# Reading an antibody interface on a Bacteroidota cupin

The binder covers a patch of this Bacteroidota cupin made mostly of strands, where hydrophobic side chains lie among acidic and basic ones.

Target sequence, possibly one domain of the protein: MNIEDHLKFKEGKPAVLTVRKTDQLTLLAIGLMKDQVLKKHKTAVPATLIVVKGAILFGLGGEKIPLTAHDVFQIPVNEIHHVKGMDSKNIFILLKENNTN

Starting antibody Fv: VH: QVQLQQPGAELVKPGASVKLSCKASGYNFLIYWIHWVKQRPGRGLEWIGRIFSDDGETKYNEKFKSKATLTVDKPSSTAYMQLSSLTSEDSAVYYCARLTYYPNKGDDYWGQGTTVTVSS VL: QAVVTQESALTTSPGETVTLTCRSSTGSDGLIRFANWVQEKPDHLFTGLIGGTSKRVPGVPARFSGSLIGNKAALTITGAQTEDEAIYFCALFYNFQNVFGGGTKLTVL

A model of the two together, with the target as the first chain:
């Protein structure tokens, strides 16, 4: 599977691909065009963000964190965040660790 | 290759204002904060504030809110700090810096500083 | 009202390993703090050394390393050199503000 070939970039909404989902983890690929925003939200589980292509701004509270290709960022649990695409096409992986026993 | 260029010195009179420049090169200026820092001899470093280059959002140290105004000019990749109502307490070296504290973006770069002398 | 504490002075010799420390008064217990390190040489020459606690700024010699020791950030110089004589500041990003330590004067004799 090639992630970029399966992401459907379009105006209005981020592109989202479920790469893998089990009881233990959710693995998403997310595509953003320039200035597209993955809206503010928080996650109750540990999550890891990996930039595959382009550049994004990770918004965490009042902080704007630039992340570019090959950057890895650990998203704090229960912290409100959002993501904005900065290049023409941007791709990142989101790995969520679901509840453990 | 990341460079932040500042003028070396400014001599100004009490009560006046001065606008200090910080010209960035060698990186994508728009996606980073530019920070401003004051240094007086023997007094360490004081953080003044920061500005985000793309949208001009600012954060200030409360001590400096009435003293400093931060702006950017995107076409020239230049950040500015205006200091108002200058007194002898404003005589210092002022640095611009690209500071990133999160673990995956620890690329910090400093300008060479502008020495402001407020002379009566 | 965070206070960032550094040793005021340290003395070392060429070839020795020296560690400078940086501690926040409000963030040491169970919290990760990020420390950046900057070197000041004569004539106000500031050079960024370490960002994000442990990442060397490009071009910084490999003898400089940053780490977290317990709840304190540390700058370690492995095999100190005479040109490393300088003032070293740490800066913490704390509650969306930057707080600088008072600086450590390193003497290399």
């Amino acid at each position: 599977m090639n992630i970029e070939d399966h992401l459907k970039f379009k105006e209005g909404k981020p592109a989202v691909l479920t790469v893998r989902k089990t009881d233990q983890l959710t693995l998403l690929a997310i595509g953003l065009m320039k200035d597209q925003v993955l809206k503010k939200h928080k996650t109750a589980v540990p999550a890891t963000l990996i930039v595959v292509k382009g550049a994004i701004l990770f918004g965490l509270g009042g902080e704007k964190i630039p992340l570019t290709a090959h950057d890895v960022f650990q998203i704090p649990v229960n912290e409100i965040h959002h993501v904005k695409g900065m290049d023409s096409k941007n791709i990142f992986i989101l790995l969520k660790e679901n509840n453990t026993n | 290759q990341v460079q932040l260029q500042q003028p070396g010195a400014e001599l100004v009179k009490p009560g006046a204002s001065v606008k200090l420049s910080c010209k960035a090169s060698g990186y994508n200026f728009l996606i980073y904060w530019i920070h401003w820092v004051k240094q007086r001899p023997g007094r360490g470093l004081e953080w003044i504030g920061r500005i985000f280059s793309d949208d001009g959002e600012t954060k200030y140290n409360e001590k400096f809110k009435s003293k400093a105004t931060l702006t950017v000019d995107k076409p020239s990749s230049t950040a500015y700090m205006q200091l108002s109502s200058l007194t002898s307490e404003d005589s210092a070296v002022y640095y611009c810096a690209r500071l990133t504290y999160y673990p995956n973006k620890g690329d910090d770069y400093w300008g060479q500083g502008t020495t402001v002398t407020v002379s009566s | 009202q965070a206070v960032v504490t550094q040793e005021s002075a340290l003395t070392t010799s060429p070839g020795e390993t020296v560690t400078l420390t940086c501690r926040s008064s409000t963030g040491s217990d169970g919290l990760i703090r990020f420390a950046n390190w900057v070197q000041e040489k004569p004539d106000h020459l500031f050079t960024g050394l370490i960002g994000g606690t442990s990442k060397r700024v490009p071009g910084v010699p490999a003898r400089f390393s940053g780490s977290l020791i317990g709840n304190k950030a540390a700058l370690t110089i492995t095999g100190a050199q005479t040109e490393d004589e300088a003032i070293y500041f740490c800066a913490l990003f704390y509650n969306f503000q930057n707080v600088f330590g008072g600086g450590t004067k390193l003497t290399v004799l």

Binder residues carry H: for the heavy chain or L: for the light chain, and target residues have no prefix. Numbering is sequential along each chain rather than following an antibody scheme. All structures and outcomes here are computed, not measured. Each candidate is built on and compared with the current lead, initially the starting design.

## Candidate 1: H:W33→Y and L:F96→T

Do these substitutions weaken predicted binding?

Result: No, they strengthen it, and this becomes the current lead. In CDR-H1, tyrosine keeps tryptophan's contact with K64 and the hydrogen bond to its backbone. In CDR-L3, phenylalanine lies against G62 and E63, whereas threonine only grazes G61 and E63. H:D54 loses its salt bridge to K84. These contacts do not explain the gain, and neither substitution can claim it alone.

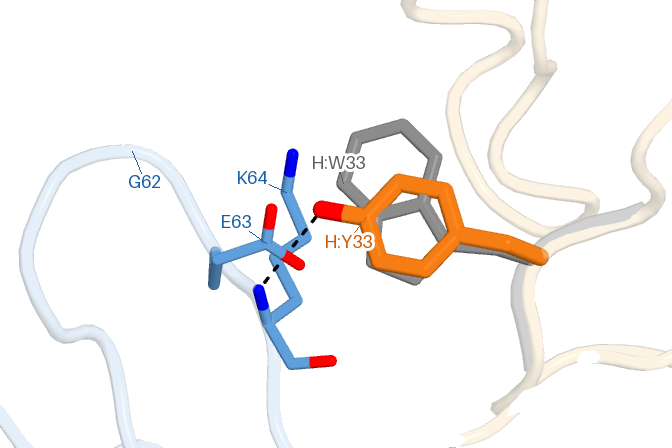
H:W33→Y beside G62, E63 and K64, with the old side chain gray, the new one orange and target residues blue. Here and below, any dashes link polar atoms that lie close in one sampled model; the text follows the consensus of the predictions, so the two can differ.

## Candidate 2: H:K105→Q and L:F93→L

What does this pair do to predicted affinity?

Result: It lowers it, so the pair is dropped. The CDR-H3 lysine hydrogen-bonds to T68 and forms a salt bridge with D71, while neutral glutamine just rests against I65. Leucine preserves the CDR-L3 contact with E63, making the lost polar bonds the likelier cause.

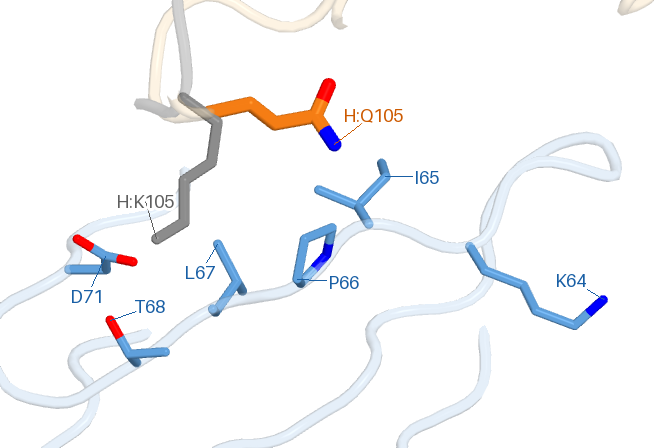
H:K105→Q near I65, T68 and D71.

## Candidate 3: L:R33→T and L:F93→L

Are these substitutions harmful or helpful to the modelled complex?

Result: Neither, and the current lead stands. Threonine in CDR-L1 gives up arginine's salt bridge to E79, L:L93 again meets E63, and L:T96 now settles against E63. Leucine seems tolerable, which further implicates H:K105→Q in the previous loss.

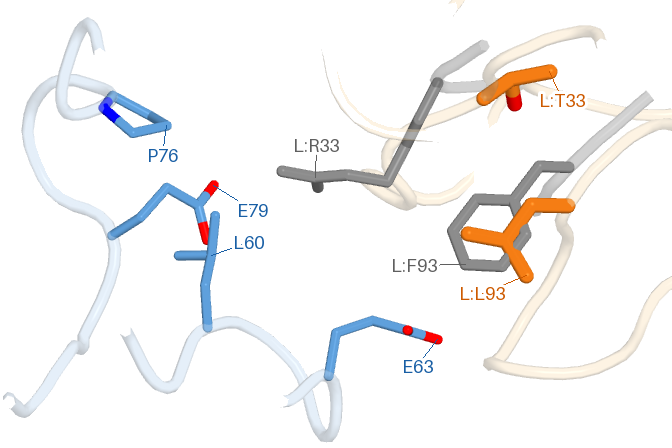
L:F93→L and L:R33→T near E63 and E79.

## Candidate 4: H:F52→M

True or false: compared with the current lead, this changes predicted binding very little.

Result: False; binding improves, and methionine is kept. Both side chains at this CDR-H2 position contact L57 and K64, but flexible methionine may let its neighbours fit better. H:I31 gains contact with L57, and H:D54 recovers its salt bridge to K84, though close to the like-charged D35. L:R33 loses its pairing with E79.

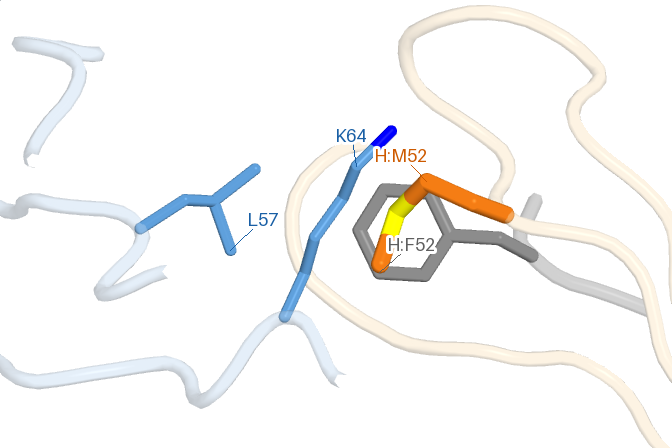
H:F52→M beside L57 and K64.

## Candidate 5: H:L30→I and H:E57→D

Does this pair weaken computed binding?

Result: No, binding looks unaffected, and neither is kept. Isoleucine in CDR-H1 firms up a marginal contact with M86, while the shorter aspartate in CDR-H2 loses glutamate's salt bridge to K64. The effects may cancel, or both may be minor.

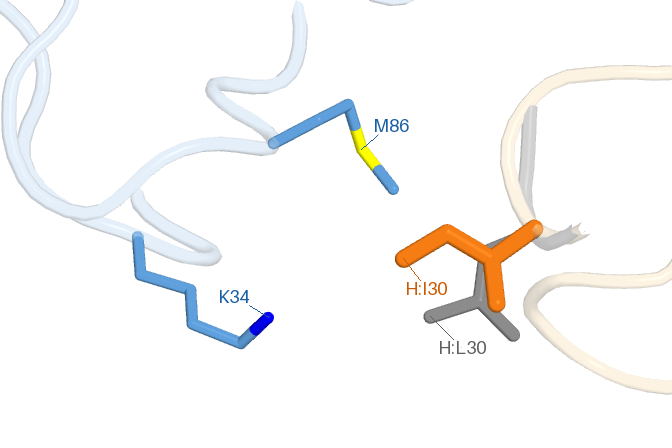
H:L30→I near K34 and M86.

## Candidate 6: H:I31→L and H:L99→I

What do these substitutions do to expected affinity?

Result: They raise it, and both are carried forward. H:L31 keeps isoleucine's contacts with L57 and M86 but trades P66 for A55. Branching farther from the backbone may suit this hydrophobic patch. In CDR-H3, H:99 makes no lasting target contact either way, yet H:N104 gains a hydrogen bond to D71, so an indirect contribution is possible.

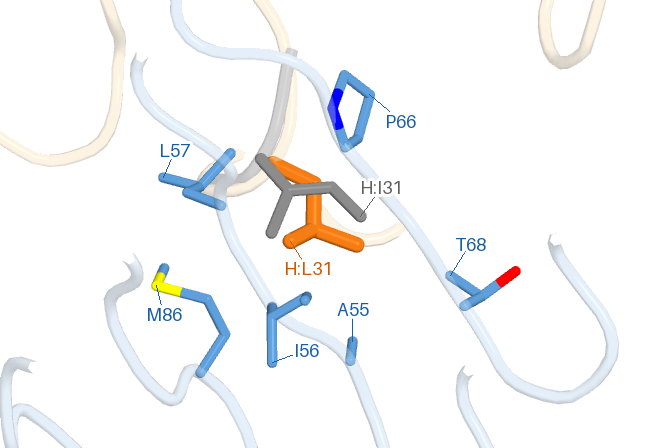
H:I31→L among A55, L57, P66 and M86.

## Candidate 7: H:Y32→M

Is this harmful or helpful to the predicted complex?

Result: Harmful, so tyrosine stays. Methionine still meets P66 from CDR-H1, but a flat aromatic ring probably makes a better partner for proline. Elsewhere, H:Y101 gains contact with E63 and H:N104 loses its bond to D71.

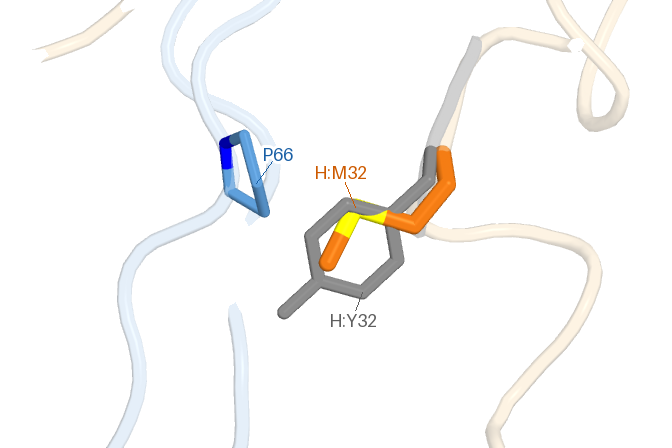
H:Y32→M beside P66.

## Candidate 8: H:L30→I and H:D54→F

True or false: this pair changes modelled binding very little.

Result: False; binding deteriorates, and the pair is dropped. Phenylalanine in CDR-H2 retains contact with L57 and M86 and removes the charge near D35, but replaces the K84 salt bridge with simple packing. H:I30 brushes only M86, where leucine also skims K34 and L57, and H:N104 loses its bond to D71. Since H:L30→I appeared earlier in a neutral pair, the bulky nonpolar ring beside K84 is the stronger suspect.

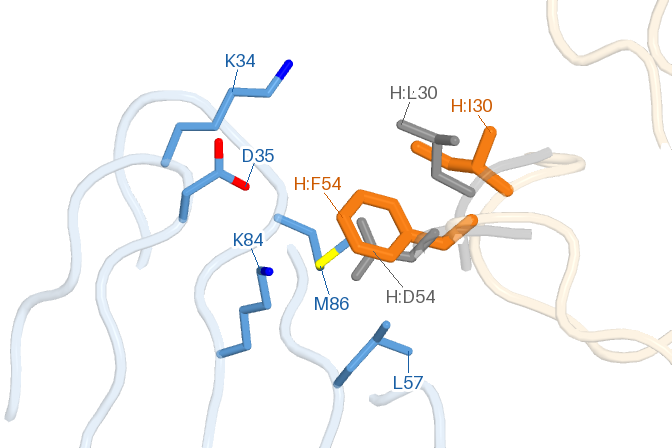
H:D54→F and H:L30→I near D35, L57, K84 and M86.

## Candidate 9: L:G30→T

Does this substitution weaken predicted binding?

Result: No, binding looks unaffected, and glycine stays. Neither residue engages the target steadily from this CDR-L1 position. The bond between H:N104 and D71 disappears again, so its loss alone is unlikely to explain the previous two outcomes.

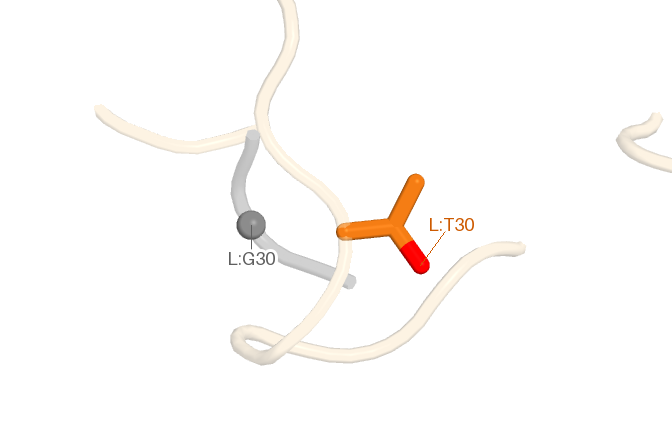
L:G30→T, with the old binder overlaid on the new pose and no target residue near enough to draw.

## Candidate 10: H:T100→V and H:N104→Q

What does this CDR-H3 pair do to computed affinity?

Result: Nothing meaningful, and the current lead stands. Neither threonine nor valine holds a target contact at H:100. The longer glutamine exchanges the D71 hydrogen bond for contact with F73, while H:Y101 gains a hydrogen bond to E63, perhaps an even trade.

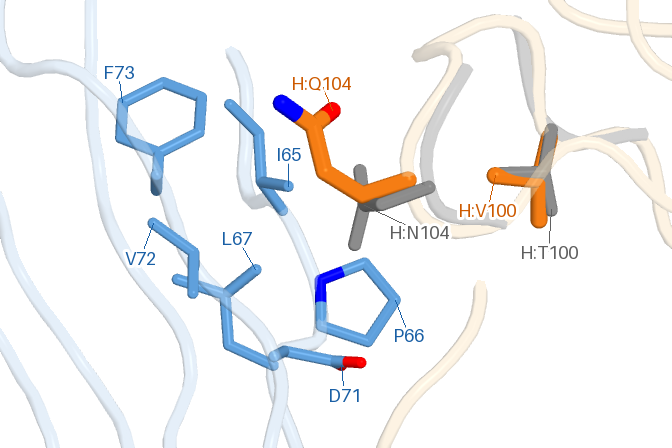
H:N104→Q and H:T100→V near D71 and F73.

## Candidate 11: H:N104→Q

On its own, is this harmful or helpful to the modelled complex?

Result: Neither, so asparagine stays. Glutamine again gives up D71, this time lying against L67 and hydrogen-bonding to the V72 backbone. This surface apparently accommodates an amide in several ways.

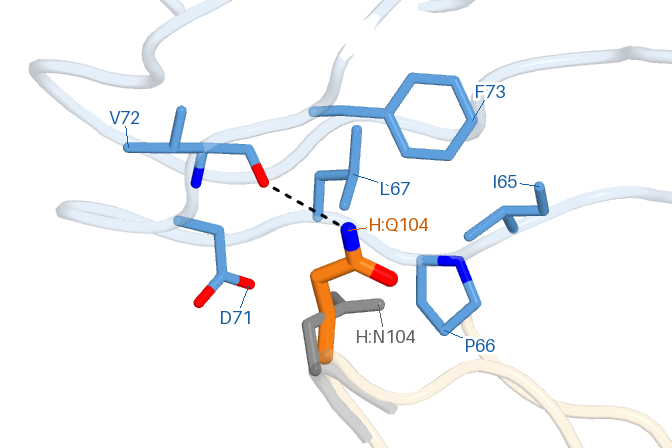
H:N104→Q near L67, D71 and V72.

## Candidate 12: H:Y102→H

True or false: this changes predicted binding very little.

Result: False; binding improves, giving a new current lead. Tyrosine lies against E63 and I65, whereas the smaller histidine sits on P66 and hydrogen-bonds to its backbone and to D71. The pose shifts, bringing H:T100 onto P66, H:Y101 onto I65 and H:P103 onto L67. H:K105 loses its bonds to T68 and D71, but the broader CDR-H3 fit plausibly outweighs that.

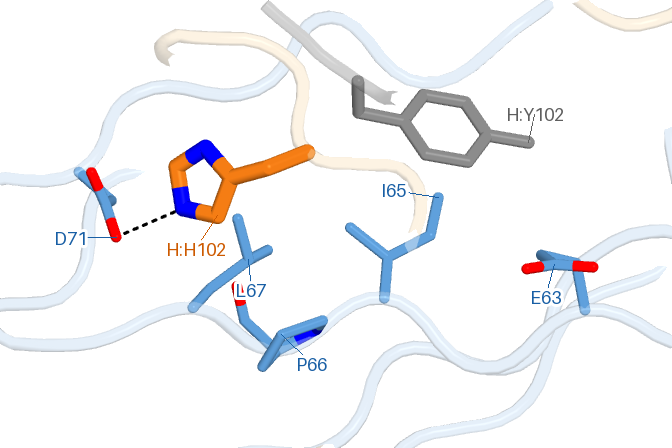
H:Y102→H near E63, I65, P66 and D71.

## Candidate 13: H:Y101→F

Does removing this hydroxyl weaken expected binding?

Result: No, binding looks unaffected, and tyrosine stays. Both rings rest against I65, suggesting that the hydrophobic ring supplies the contact and the hydroxyl adds little.

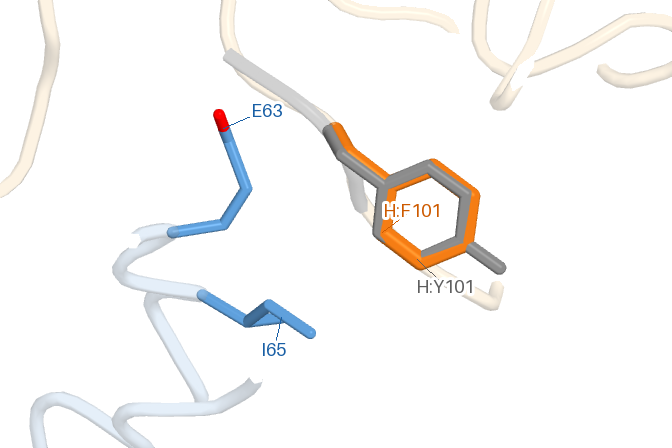
H:Y101→F beside E63 and I65.

## Candidate 14: H:D54→N and L:R33→V

What do these substitutions do to predicted affinity?

Result: Affinity holds steady, and neither is kept. Asparagine turns the K84 salt bridge into a hydrogen bond, retains M86 and removes the charge near D35, though both it and H:M52 lose contact with L57. Valine forfeits the salt bridge that L:R33 now makes with E63, while L:L31 gains L60, G61 and E79. Set beside candidate 8, this suggests K84 needs a polar partner more than a charged one.

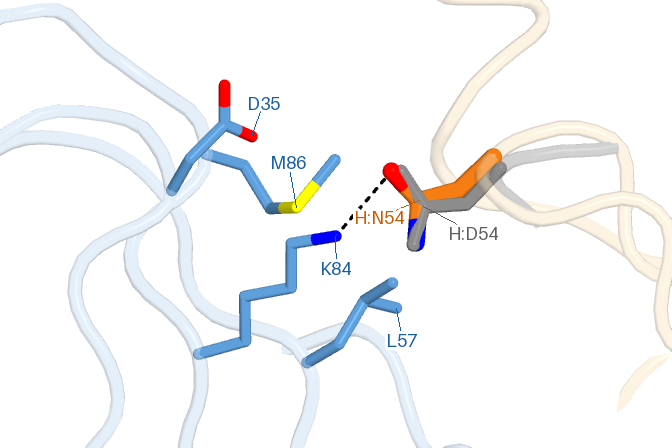
H:D54→N among D35, L57, K84 and M86.

## Candidate 15: H:H102→T

Is this harmful or helpful to the computed complex?

Result: Roughly neutral, so histidine stays. Threonine keeps the P66 contact but neither hydrogen bond, and H:K59 gains a salt bridge to E63. Either that compensates, or histidine's advantage over tyrosine owes more to its smaller size than to its hydrogen bonds.

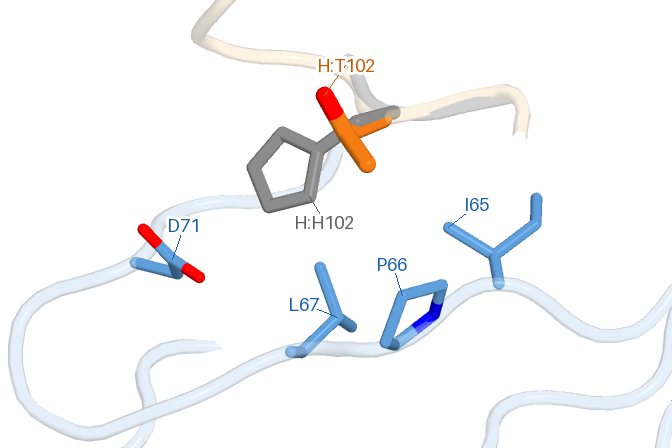
H:H102→T near P66 and D71.

## Candidate 16: H:L31→V

True or false: this changes predicted binding very little.

Result: False; binding deteriorates, and leucine stays. Valine touches P66 and M86 but loses A55 and L57, probably because it is too short to fill the patch. L:R33 also loses its contact and salt bridge with E63.

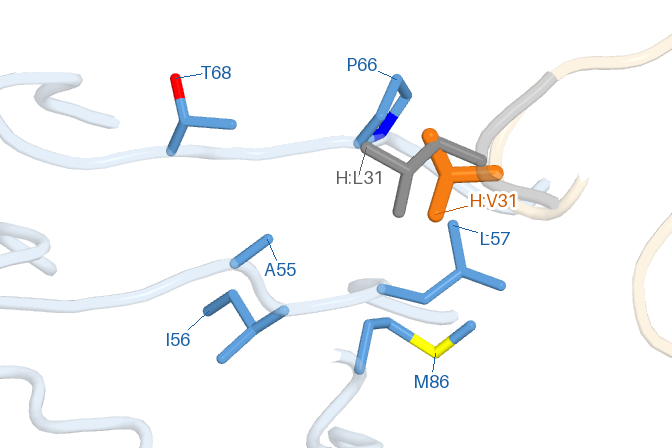
H:L31→V among A55, L57, P66 and M86.

## Candidate 17: H:R50→H and H:H102→I

Does this pair weaken modelled binding?

Result: Yes, greatly, and it is dropped. Arginine in CDR-H2 forms a salt bridge with E63 and a hydrogen bond to the G62 backbone, while the shorter histidine holds no target contact. H:I102 meets I65 and P66 without hydrogen bonds. H:T100, H:Y101 and H:P103 lose their contacts with P66, I65 and L67 respectively, although H:K105 regains D71. Threonine's tolerance at H:102 makes the lost arginine a likely cause, but isoleucine may also unseat the loop.

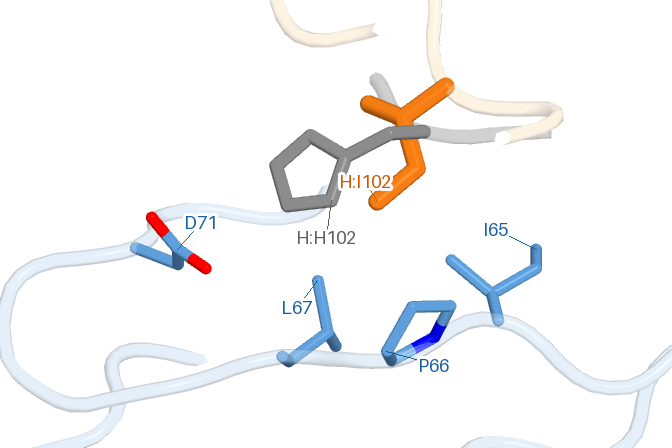
H:H102→I near I65, P66, L67 and D71.

## What this target wants from a binder

The best design is candidate 12, which carries H:I31→L, H:W33→Y, H:F52→M, H:L99→I, H:Y102→H and L:F96→T. Its interface is confidently modelled, and it is predicted to bind far better than the starting design.

Final sequence: VH: QVQLQQPGAELVKPGASVKLSCKASGYNFLLYYIHWVKQRPGRGLEWIGRIMSDDGETKYNEKFKSKATLTVDKPSSTAYMQLSSLTSEDSAVYYCARITYHPNKGDDYWGQGTTVTVSS VL: QAVVTQESALTTSPGETVTLTCRSSTGSDGLIRFANWVQEKPDHLFTGLIGGTSKRVPGVPARFSGSLIGNKAALTITGAQTEDEAIYFCALFYNTQNVFGGGTKLTVL

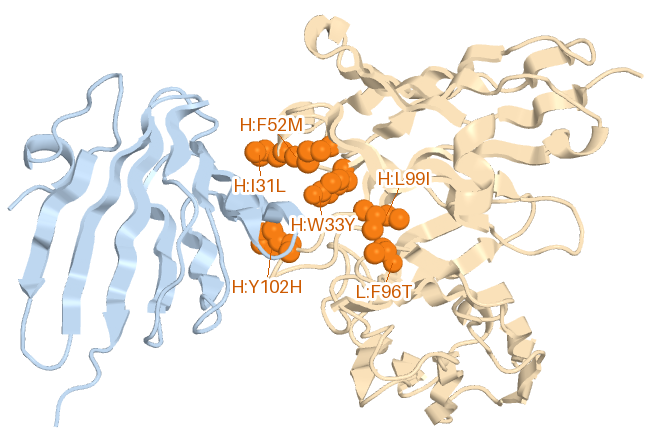
The whole final complex, with the target pale blue, the binder pale orange and side chains that differ from the start as orange spheres.

The predictions favor hydrophobic side chains of the appropriate shape: leucine at H:31 for A55, L57 and M86, methionine at H:52 for L57 and K64, and aromatic rings at H:32 for P66 and H:101 for I65. At H:102, histidine or threonine appears to suit P66, and the best design also places H:P103 against L67 and F73.

Around these, the favored design meets charge with polar partners. H:R50 pairs with E63, H:D55 pairs with K64, and H:Y33 bonds to the K64 backbone. K84 accepts aspartate or asparagine at H:54, and H:104 takes either amide. The light-chain positions tested seem more forgiving.

The predictions disfavor shortening H:31 to valine or replacing the H:32 ring with methionine. On evidence from paired substitutions, they also caution against phenylalanine at H:54, removing the H:105 charge while it serves D71, and especially losing H:R50 while placing isoleucine at H:102.